User: The target is a small peptidoglycan-associated lipoprotein from Bacillales, or possibly one domain of it: MKLKLGSIFFSMFLLAACSTVDSDALANINLDGEGYHLLFFSDEEKIKLENNYYDVLLDLRKKFPNEMADVILVQSTNKNEKIKKFDVSVYPTLIVIKDGEEKTRIEGKKSKREIMNHLMDAMEKQKTK

The starting binder is a nanobody: EVQLVESGGGLVQPGGSLTLSCAASGFTVSRYNMAWYRQAPGKKRELVAGIFNGLIILYADSVKGRFTISRDNAKNSVYLQMNSLRAEDTAVYYCAAWLVDPSTGELILYWGQGTLVTVSS

The two are predicted to dock like this:
């Protein structure tokens, strides 16, 4: 069997050719990619509830920089079709995606300990002894 | 007296760059969450970028890779470097500062008056 290089080349270009709409950067994010992707859904009216999330994200980024490298803010005004599938109606919400699949989500007012425990579990890290 | 004063807005062509500044007085920027919001005509105000709890920096998806937030504690100021500007970045940009009072749990939130950024060919 002969593998033709041209077939691979044509497949790549055909997938890239159609109707690119440059209006929403979420269309360009590969949420199906390898590793961890974190989406933090934010709403200005709920800003008071967001502090504990930021505290935990800061702590975990220091401890696990590879797992916590890709954290993206998504505003409640965002209407991207990729976002609709998560069905977010509570703000704030933090969603952890691993290798394209939702591992967990954390919704609303939560303590630092609750957020930390959820994220540690989602990253398959053991608590210290 | 607390004040946030934005500057650096203006007219720029698509693909251009601007630097916004937010000078704070009456509080220390390193003790507050500091963020840039923007509001396009007829739209809800949205978070663009922030420095939260002193050190964590997060960006809205629509600006990640193009915008950079930074803080200068000596000048008590926060900046937004905007590169590769697009027409959809046209908005009034607001500096915001907030914290949750640890003793009362109340939100303390300050807004600047805003600076207009227009991206037009």
């Amino acid at each position: 069997m002969k593998l033709k290089l041209g077939s691979i080349f044509f497949s790549m270009f055909l997938l890239a050719a159609c109707s690119t709409v440059d209006s929403d950067a979420l269309a360009n994010i590969n949420l199906d990619g390898e590793g961890y992707h974190l989406l933090f859904f934010s709403d200005e009216e709920k800003i008071k509830l967001e502090n504990n999330y930021y505290d935990v994200l800061l702590d975990l980024r220091k401890k696990f920089p590879n797992e916590m490298a890709d954290v993206i803010l998504v505003q409640s005004t965002n209407k991207n079709e990729k976002i609709k599938k998560f069905d977010v109606s509570v703000y704030p919400t933090l969603i952890v995606i691993k290798d394209g699949e939702e591992k967990t989500r954390i919704e609303g007012k939560k303590s630092k300990r609750e957020i930390m425990n959820h994220l540690m579990d989602a990253m398959e890290k053991q608590k210290t002894k | 007296e607390v004040q946030l004063v934005e500057s650096g807005g203006g007219l720029v062509q698509p693909g251009g760059s601007l630097t916004l500044s937010c000078a704070a007085s009456g509080f220390t920027v390193s003790r507050y969450n500091m963020a840039w919001y923007r509001q396009a005509p007829g739209k809800k105000r949205e978070l663009v970028a922030g420095i939260f709890n002193g050190l964590i920096i997060l960006y809205a998806d629509s600006v990640k890779g193009r915008f950079t937030i930074s803080r200068d504690n000596a000048k008590n100021s926060v900046y937004l470097q905007m590169n590769s500007l697009r027409a959809e970045d046209t908005a009034v940009y607001y500096c915001a500062a907030w914290l949750v009072d640890p003793s009362t749990g109340e939100l303390i939130l300050y807004w600047g008056q805003g600076t207009l950024v227009t991206v037009s060919s």

Where do they meet?

Expert: With residues numbered sequentially along each chain, the binder's CDR loops cover a helical stretch of the target that includes I47, K48, N51, Y54 and L58. CDR2 and the nearby framework also lie along the target strand carrying V71 and L73, pairing backbone to backbone at L73. Charged framework residues form salt bridges with target D43, E44 and D70. All structures and outcomes here come from computation, with nothing measured.

User: The starting design is the first baseline. What does L107I do to it?

Expert: Binder L107, in CDR3, rests against target I47 and K48. With isoleucine the modelled interaction gets weaker, so leucine stays. The variant has no reliable predicted placement, which leaves its contacts unknown. Isoleucine is just as hydrophobic but branches nearer the backbone, and that shape may fit less well.

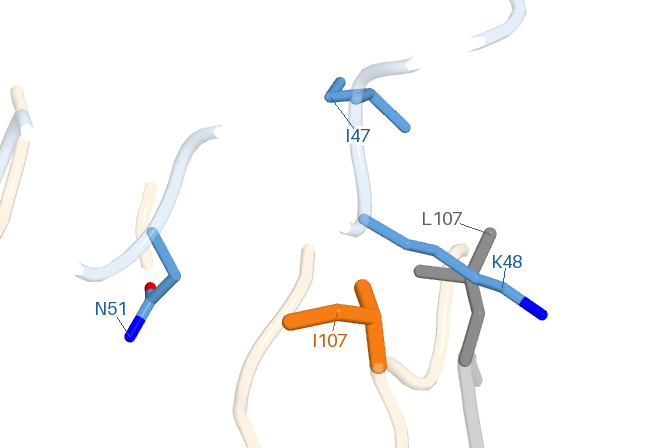
Binder change L107I beside target I47, K48 and N51, with the old side chain gray, the new one orange and target residues blue. The close-ups each come from a single predicted structure, whose polar contacts are dashed; the text follows the consensus of the predictions, so the two can differ.

User: What about G105L, in the same loop?

Expert: Binder G105 makes a backbone hydrogen bond to target K48. The change weakens the modelled interaction and is dropped. No dependable structure emerges, but a greasy side chain may be a poor match for a spot near a charged lysine.

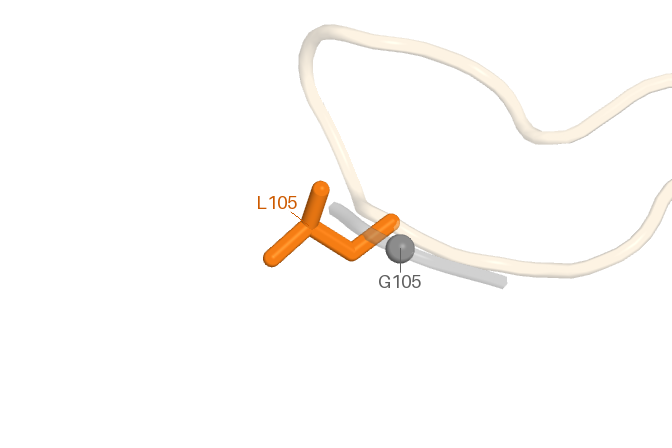
Binder change G105L, laid onto the baseline pose, with no target residue close enough to draw.

User: How do L55Y and L58Y fare together?

Expert: Both sit in CDR2, where binder L55 touches target L58, and binder L58 lies against target Y54, V71 and L73. The modelled interaction is weaker for the pair, and neither is kept. The new arrangement is uncertain. Larger, more polar rings could crowd these hydrophobic contacts, though this round cannot separate the two changes.

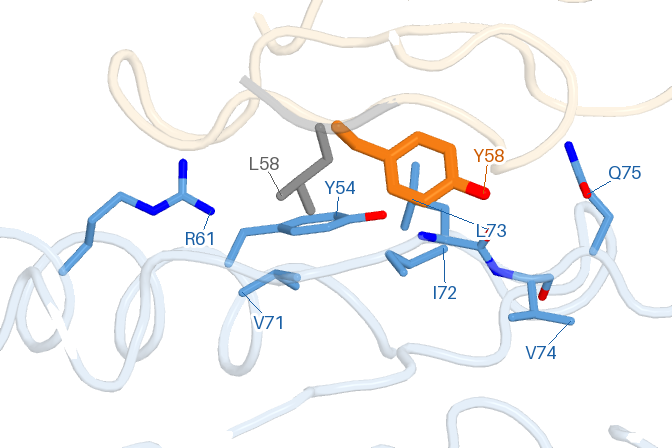
Binder change L58Y, laid onto the baseline pose near target Y54, V71 and L73.

User: What happens with R31V?

Expert: Binder R31, in CDR1, has no consistent contact with the target. Valine gives a weaker modelled interaction, so the baseline stands. The variant cannot be placed with confidence, and the contacts do not explain the loss.

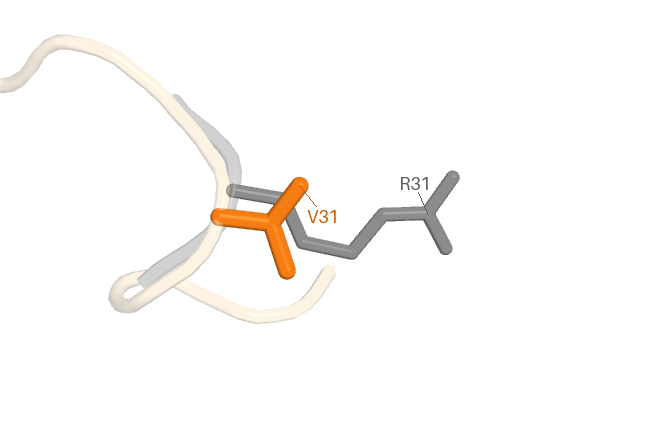
Binder change R31V, overlaid on the baseline pose, with no target residue near enough to show.

User: And W98I?

Expert: Binder W98, in CDR3, leans on target I47. Here the modelled interaction weakens, and tryptophan is retained. There is no trustworthy pose to inspect, but isoleucine plausibly covers less of the helix than the broad indole ring does.

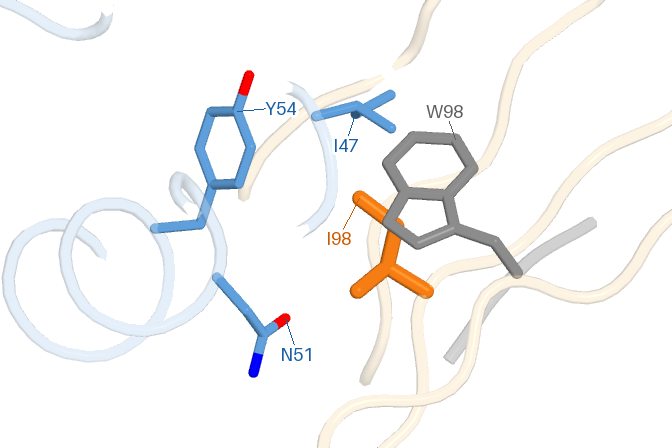
Binder change W98I with target I47, N51 and Y54.

User: What does V100R do?

Expert: Binder V100, also in CDR3, sits against target K48. Arginine makes the modelled interaction weaker and is set aside. Its contacts are unresolved. A likely difficulty is charge: valine can rest on the hydrocarbon part of a lysine, whereas arginine brings one positive group toward another.

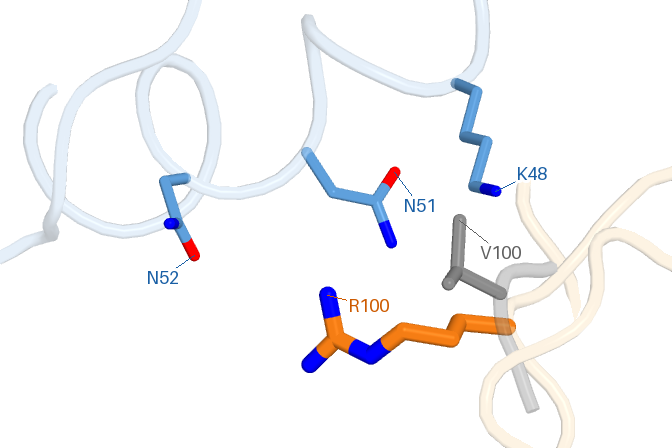
Binder change V100R, laid onto the baseline pose near target K48, N51 and N52.

User: How does L58Y do alone?

Expert: Binder L58 bridges the target's helix and strand, touching Y54, V71 and L73. The modelled interaction comes out weaker, so leucine remains. The geometry is uncertain, but tyrosine's bulk or its hydroxyl may be hard to accommodate. This change is thus unfavorable by itself, while the effect of L55Y remains unknown.

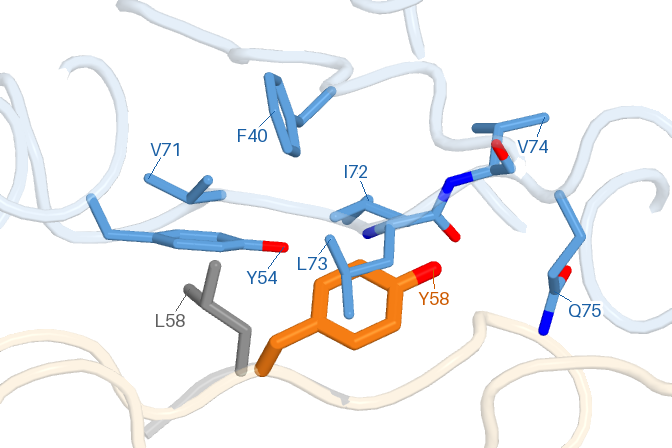
Binder change L58Y, overlaid on the baseline pose among target F40, Y54, V71 and L73.

User: And L58F?

Expert: This replaces the same leucine, against target Y54, V71 and L73, with a ring that has no hydroxyl. Again the modelled interaction gets weaker, and the baseline holds. No reliable pose results. Since both aromatics lose ground, the ring's size or flat shape is a likelier problem than polarity.

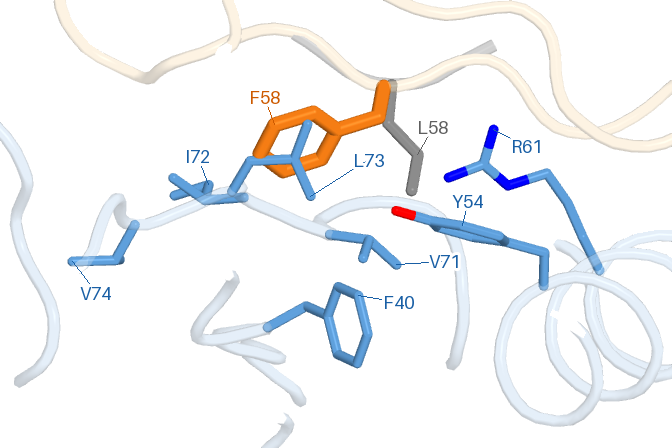
Binder change L58F, laid onto the baseline pose among target F40, Y54, V71 and L73.

User: What comes of F52L?

Expert: Binder F52, in CDR2, contacts target Y54. Leucine yields a weaker modelled interaction and is not carried forward. Where the variant sits is unclear, though a smaller aliphatic group may be unable to replace the contact between aromatic rings.

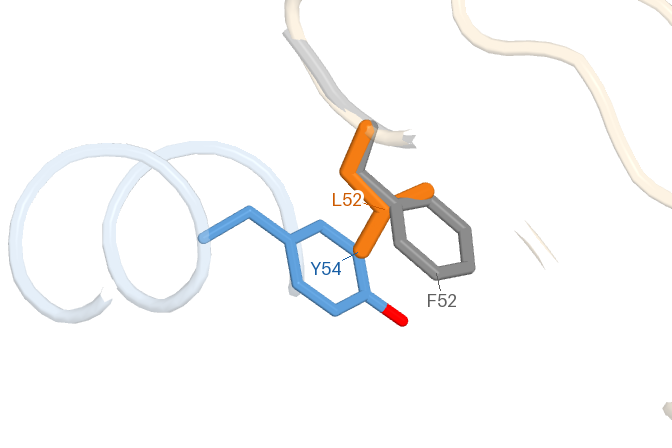
Binder change F52L, overlaid on the baseline pose beside target Y54.

User: What about W98T?

Expert: The binder tryptophan that touches target I47 becomes a small, polar residue. The modelled interaction weakens, so W98 stays. This complex is also too uncertain to read. With isoleucine and threonine both falling short, the position seems to need a large surface.

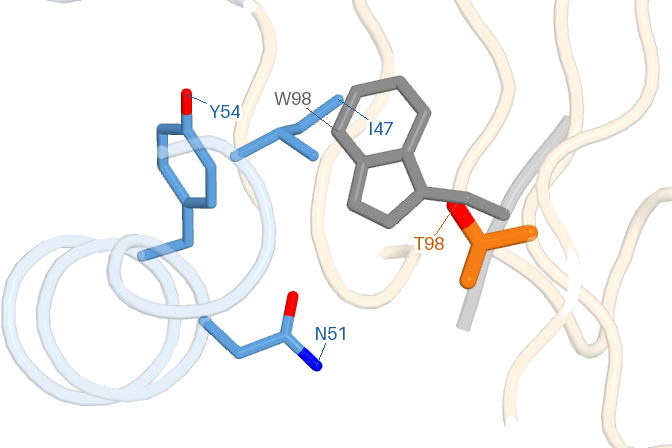
Binder change W98T, laid onto the baseline pose near target I47, N51 and Y54.

User: How does G105D turn out?

Expert: Binder G105 offers only its backbone hydrogen bond to target K48. With aspartate the modelled interaction gets far stronger, and this variant becomes the baseline. D105 keeps that bond and adds a salt bridge to target K109, while the binder's own L109 now touches target I47. Charge pairing probably drives the gain, which would also explain why leucine at 105 does not help.

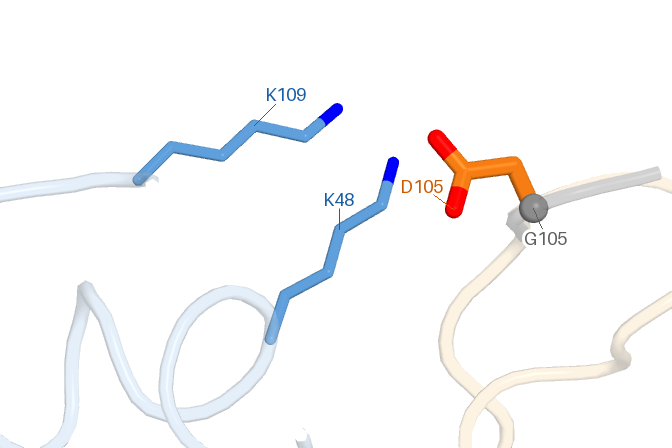
Binder change G105D with target K48 and K109.

User: What does F52L do on this baseline?

Expert: Binder F52 now touches both Y54 and L73 of the target. The modelled interaction becomes far weaker, so phenylalanine is kept. L52 still reaches Y54 but loses L73. Binder N33 gains contact with target Y54, but binder L58 parts from it, and binder L109 leaves target I47. The ring appears to span helix and strand while supporting the packing around it.

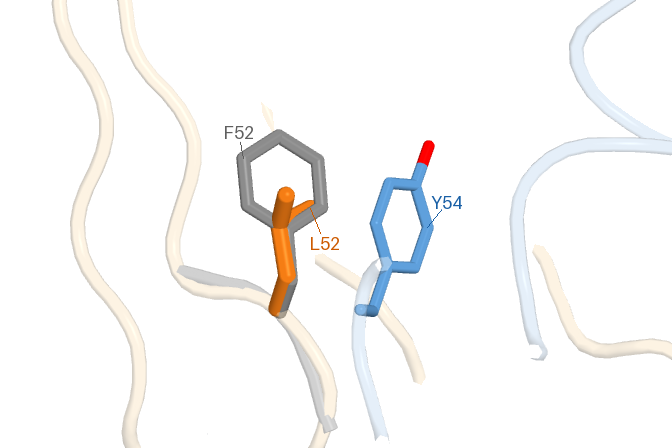
Binder change F52L beside target Y54, with the baseline binder laid onto the new pose.

User: And I56T?

Expert: Binder I56, in CDR2, nestles against target L57, L58 and R61. The modelled interaction is essentially unchanged, and the baseline keeps isoleucine. T56 gives up that packing and forms a hydrogen bond to the backbone of target Y54, so the polar contact may roughly repay what is lost.

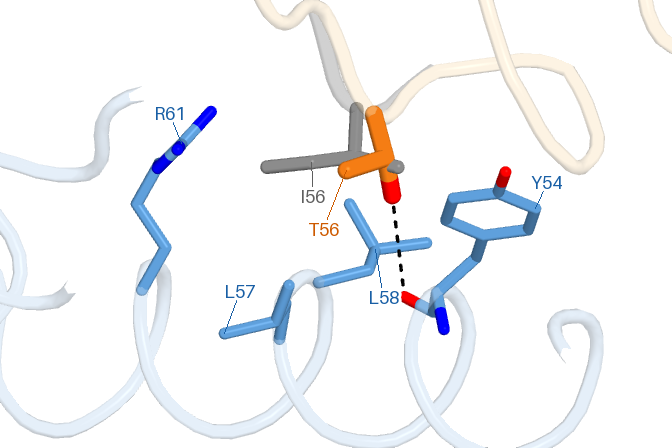
Binder change I56T with target Y54, L57, L58 and R61.

User: How does L58F fare with D105 present?

Expert: Binder L58 still lies against target Y54, V71 and L73. Phenylalanine leaves the modelled interaction far weaker and is rejected. The variant has no dependable placement. The added salt bridge apparently cannot make up for a ring in a space that suits leucine.

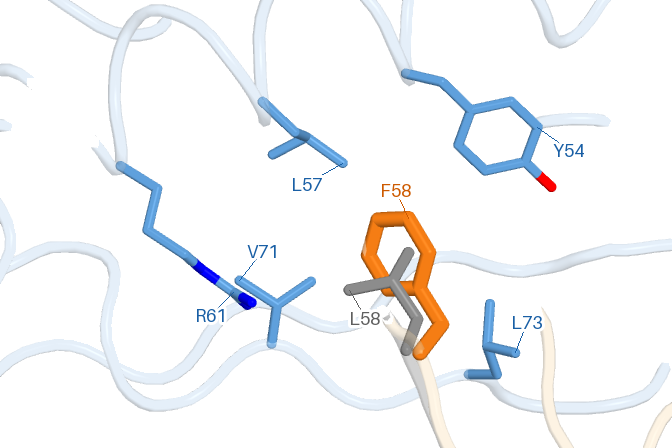
Binder change L58F, overlaid on the baseline pose near target Y54, V71 and L73.

User: What about L55Q together with L109I?

Expert: Binder L55 in CDR2 touches target L58, and binder L109 in CDR3 touches target I47. This round strengthens the modelled interaction, and both changes enter the baseline. Q55 still rests on target L58, while I109 only grazes I47. Glutamine may suit a partly exposed position by keeping contact while offering a polar tip, but the contacts give no clear explanation, and neither change can be credited alone.

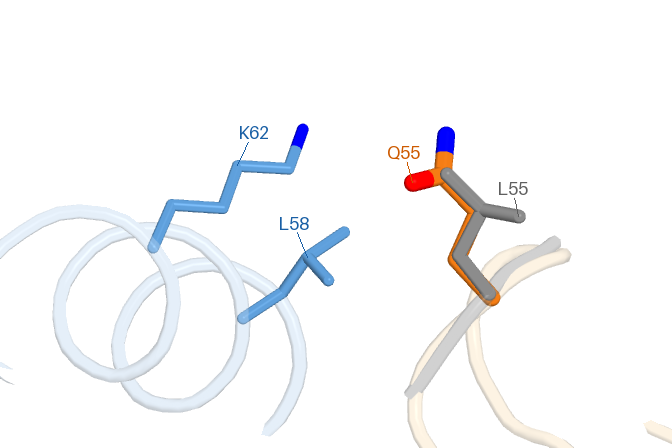
Binder change L55Q with target L58 and K62.

User: What happens with I56L?

Expert: Binder I56 contacts target L57, L58 and R61. The modelled interaction grows stronger with leucine, which is carried forward. L56 keeps those neighbors and also reaches target Y54, perhaps because branching farther from the backbone fits the helix better. Elsewhere, binder K44 gains a salt bridge to target D43, binder E46 a hydrogen bond to target T77, and binder D105 a salt bridge to target K48, so a subtle shift of the whole binder may contribute.

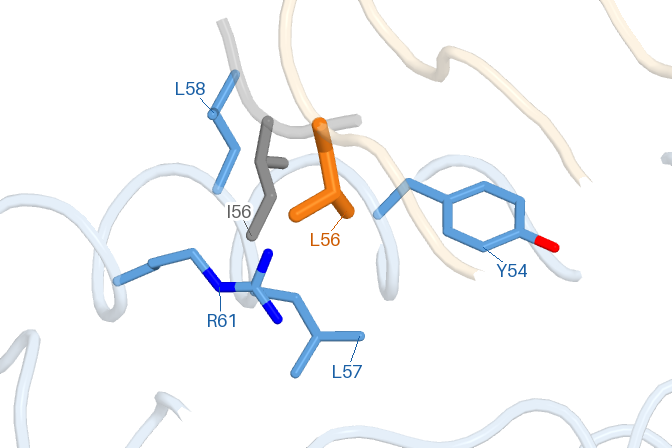
Binder change I56L with target Y54, L57, L58 and R61.

User: Which design ranks highest overall?

Expert: The one carrying L55Q, I56L, G105D and L109I. Its interface is confidently predicted, and its modelled interaction is far stronger than that of the starting design.

Its sequence is: EVQLVESGGGLVQPGGSLTLSCAASGFTVSRYNMAWYRQAPGKKRELVAGIFNGQLILYADSVKGRFTISRDNAKNSVYLQMNSLRAEDTAVYYCAAWLVDPSTDELIIYWGQGTLVTVSS

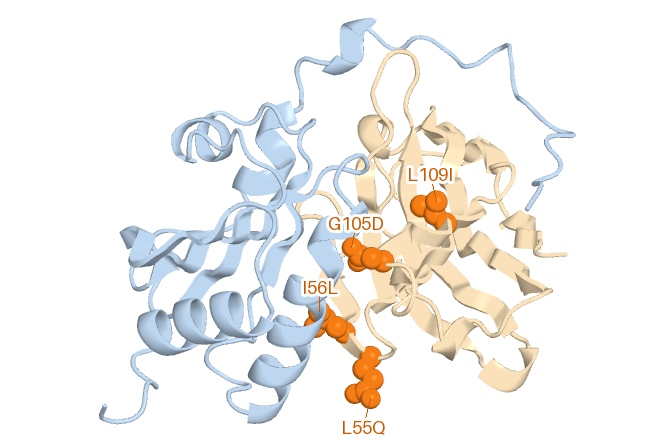
The whole final complex, with the target pale blue, the binder pale orange and the side chains that differ from the start as orange spheres.

User: What does this target want from a binder?

Expert: The predictions favor a closely fitted hydrophobic center with complementary charges around it. In CDR2, that means aromatic F52 against target Y54 and L73, leucine at 58 between helix and strand, and leucine at 56 along the helix, where threonine is also tolerated. Binder Q55 forms a hydrogen bond to target K62 in the final model, although its benefit is seen only alongside L109I.

In CDR3, they favor a large aromatic at 98, covering target I47, N51 and Y54, with V100 and L107 against target K48. The clearest single gain comes from aspartate at 105, near the target's lysines. The framework supplies backbone pairing with target L73 and salt bridges to target D22, D43, E44 and D70, though no round tests these.

The predictions disfavor aromatic rings at binder position 58, smaller side chains at 52 or 98, arginine at 100, leucine at 105 and isoleucine at 107. They also favor arginine over valine at 31, so a position without a steady contact is not necessarily free to change.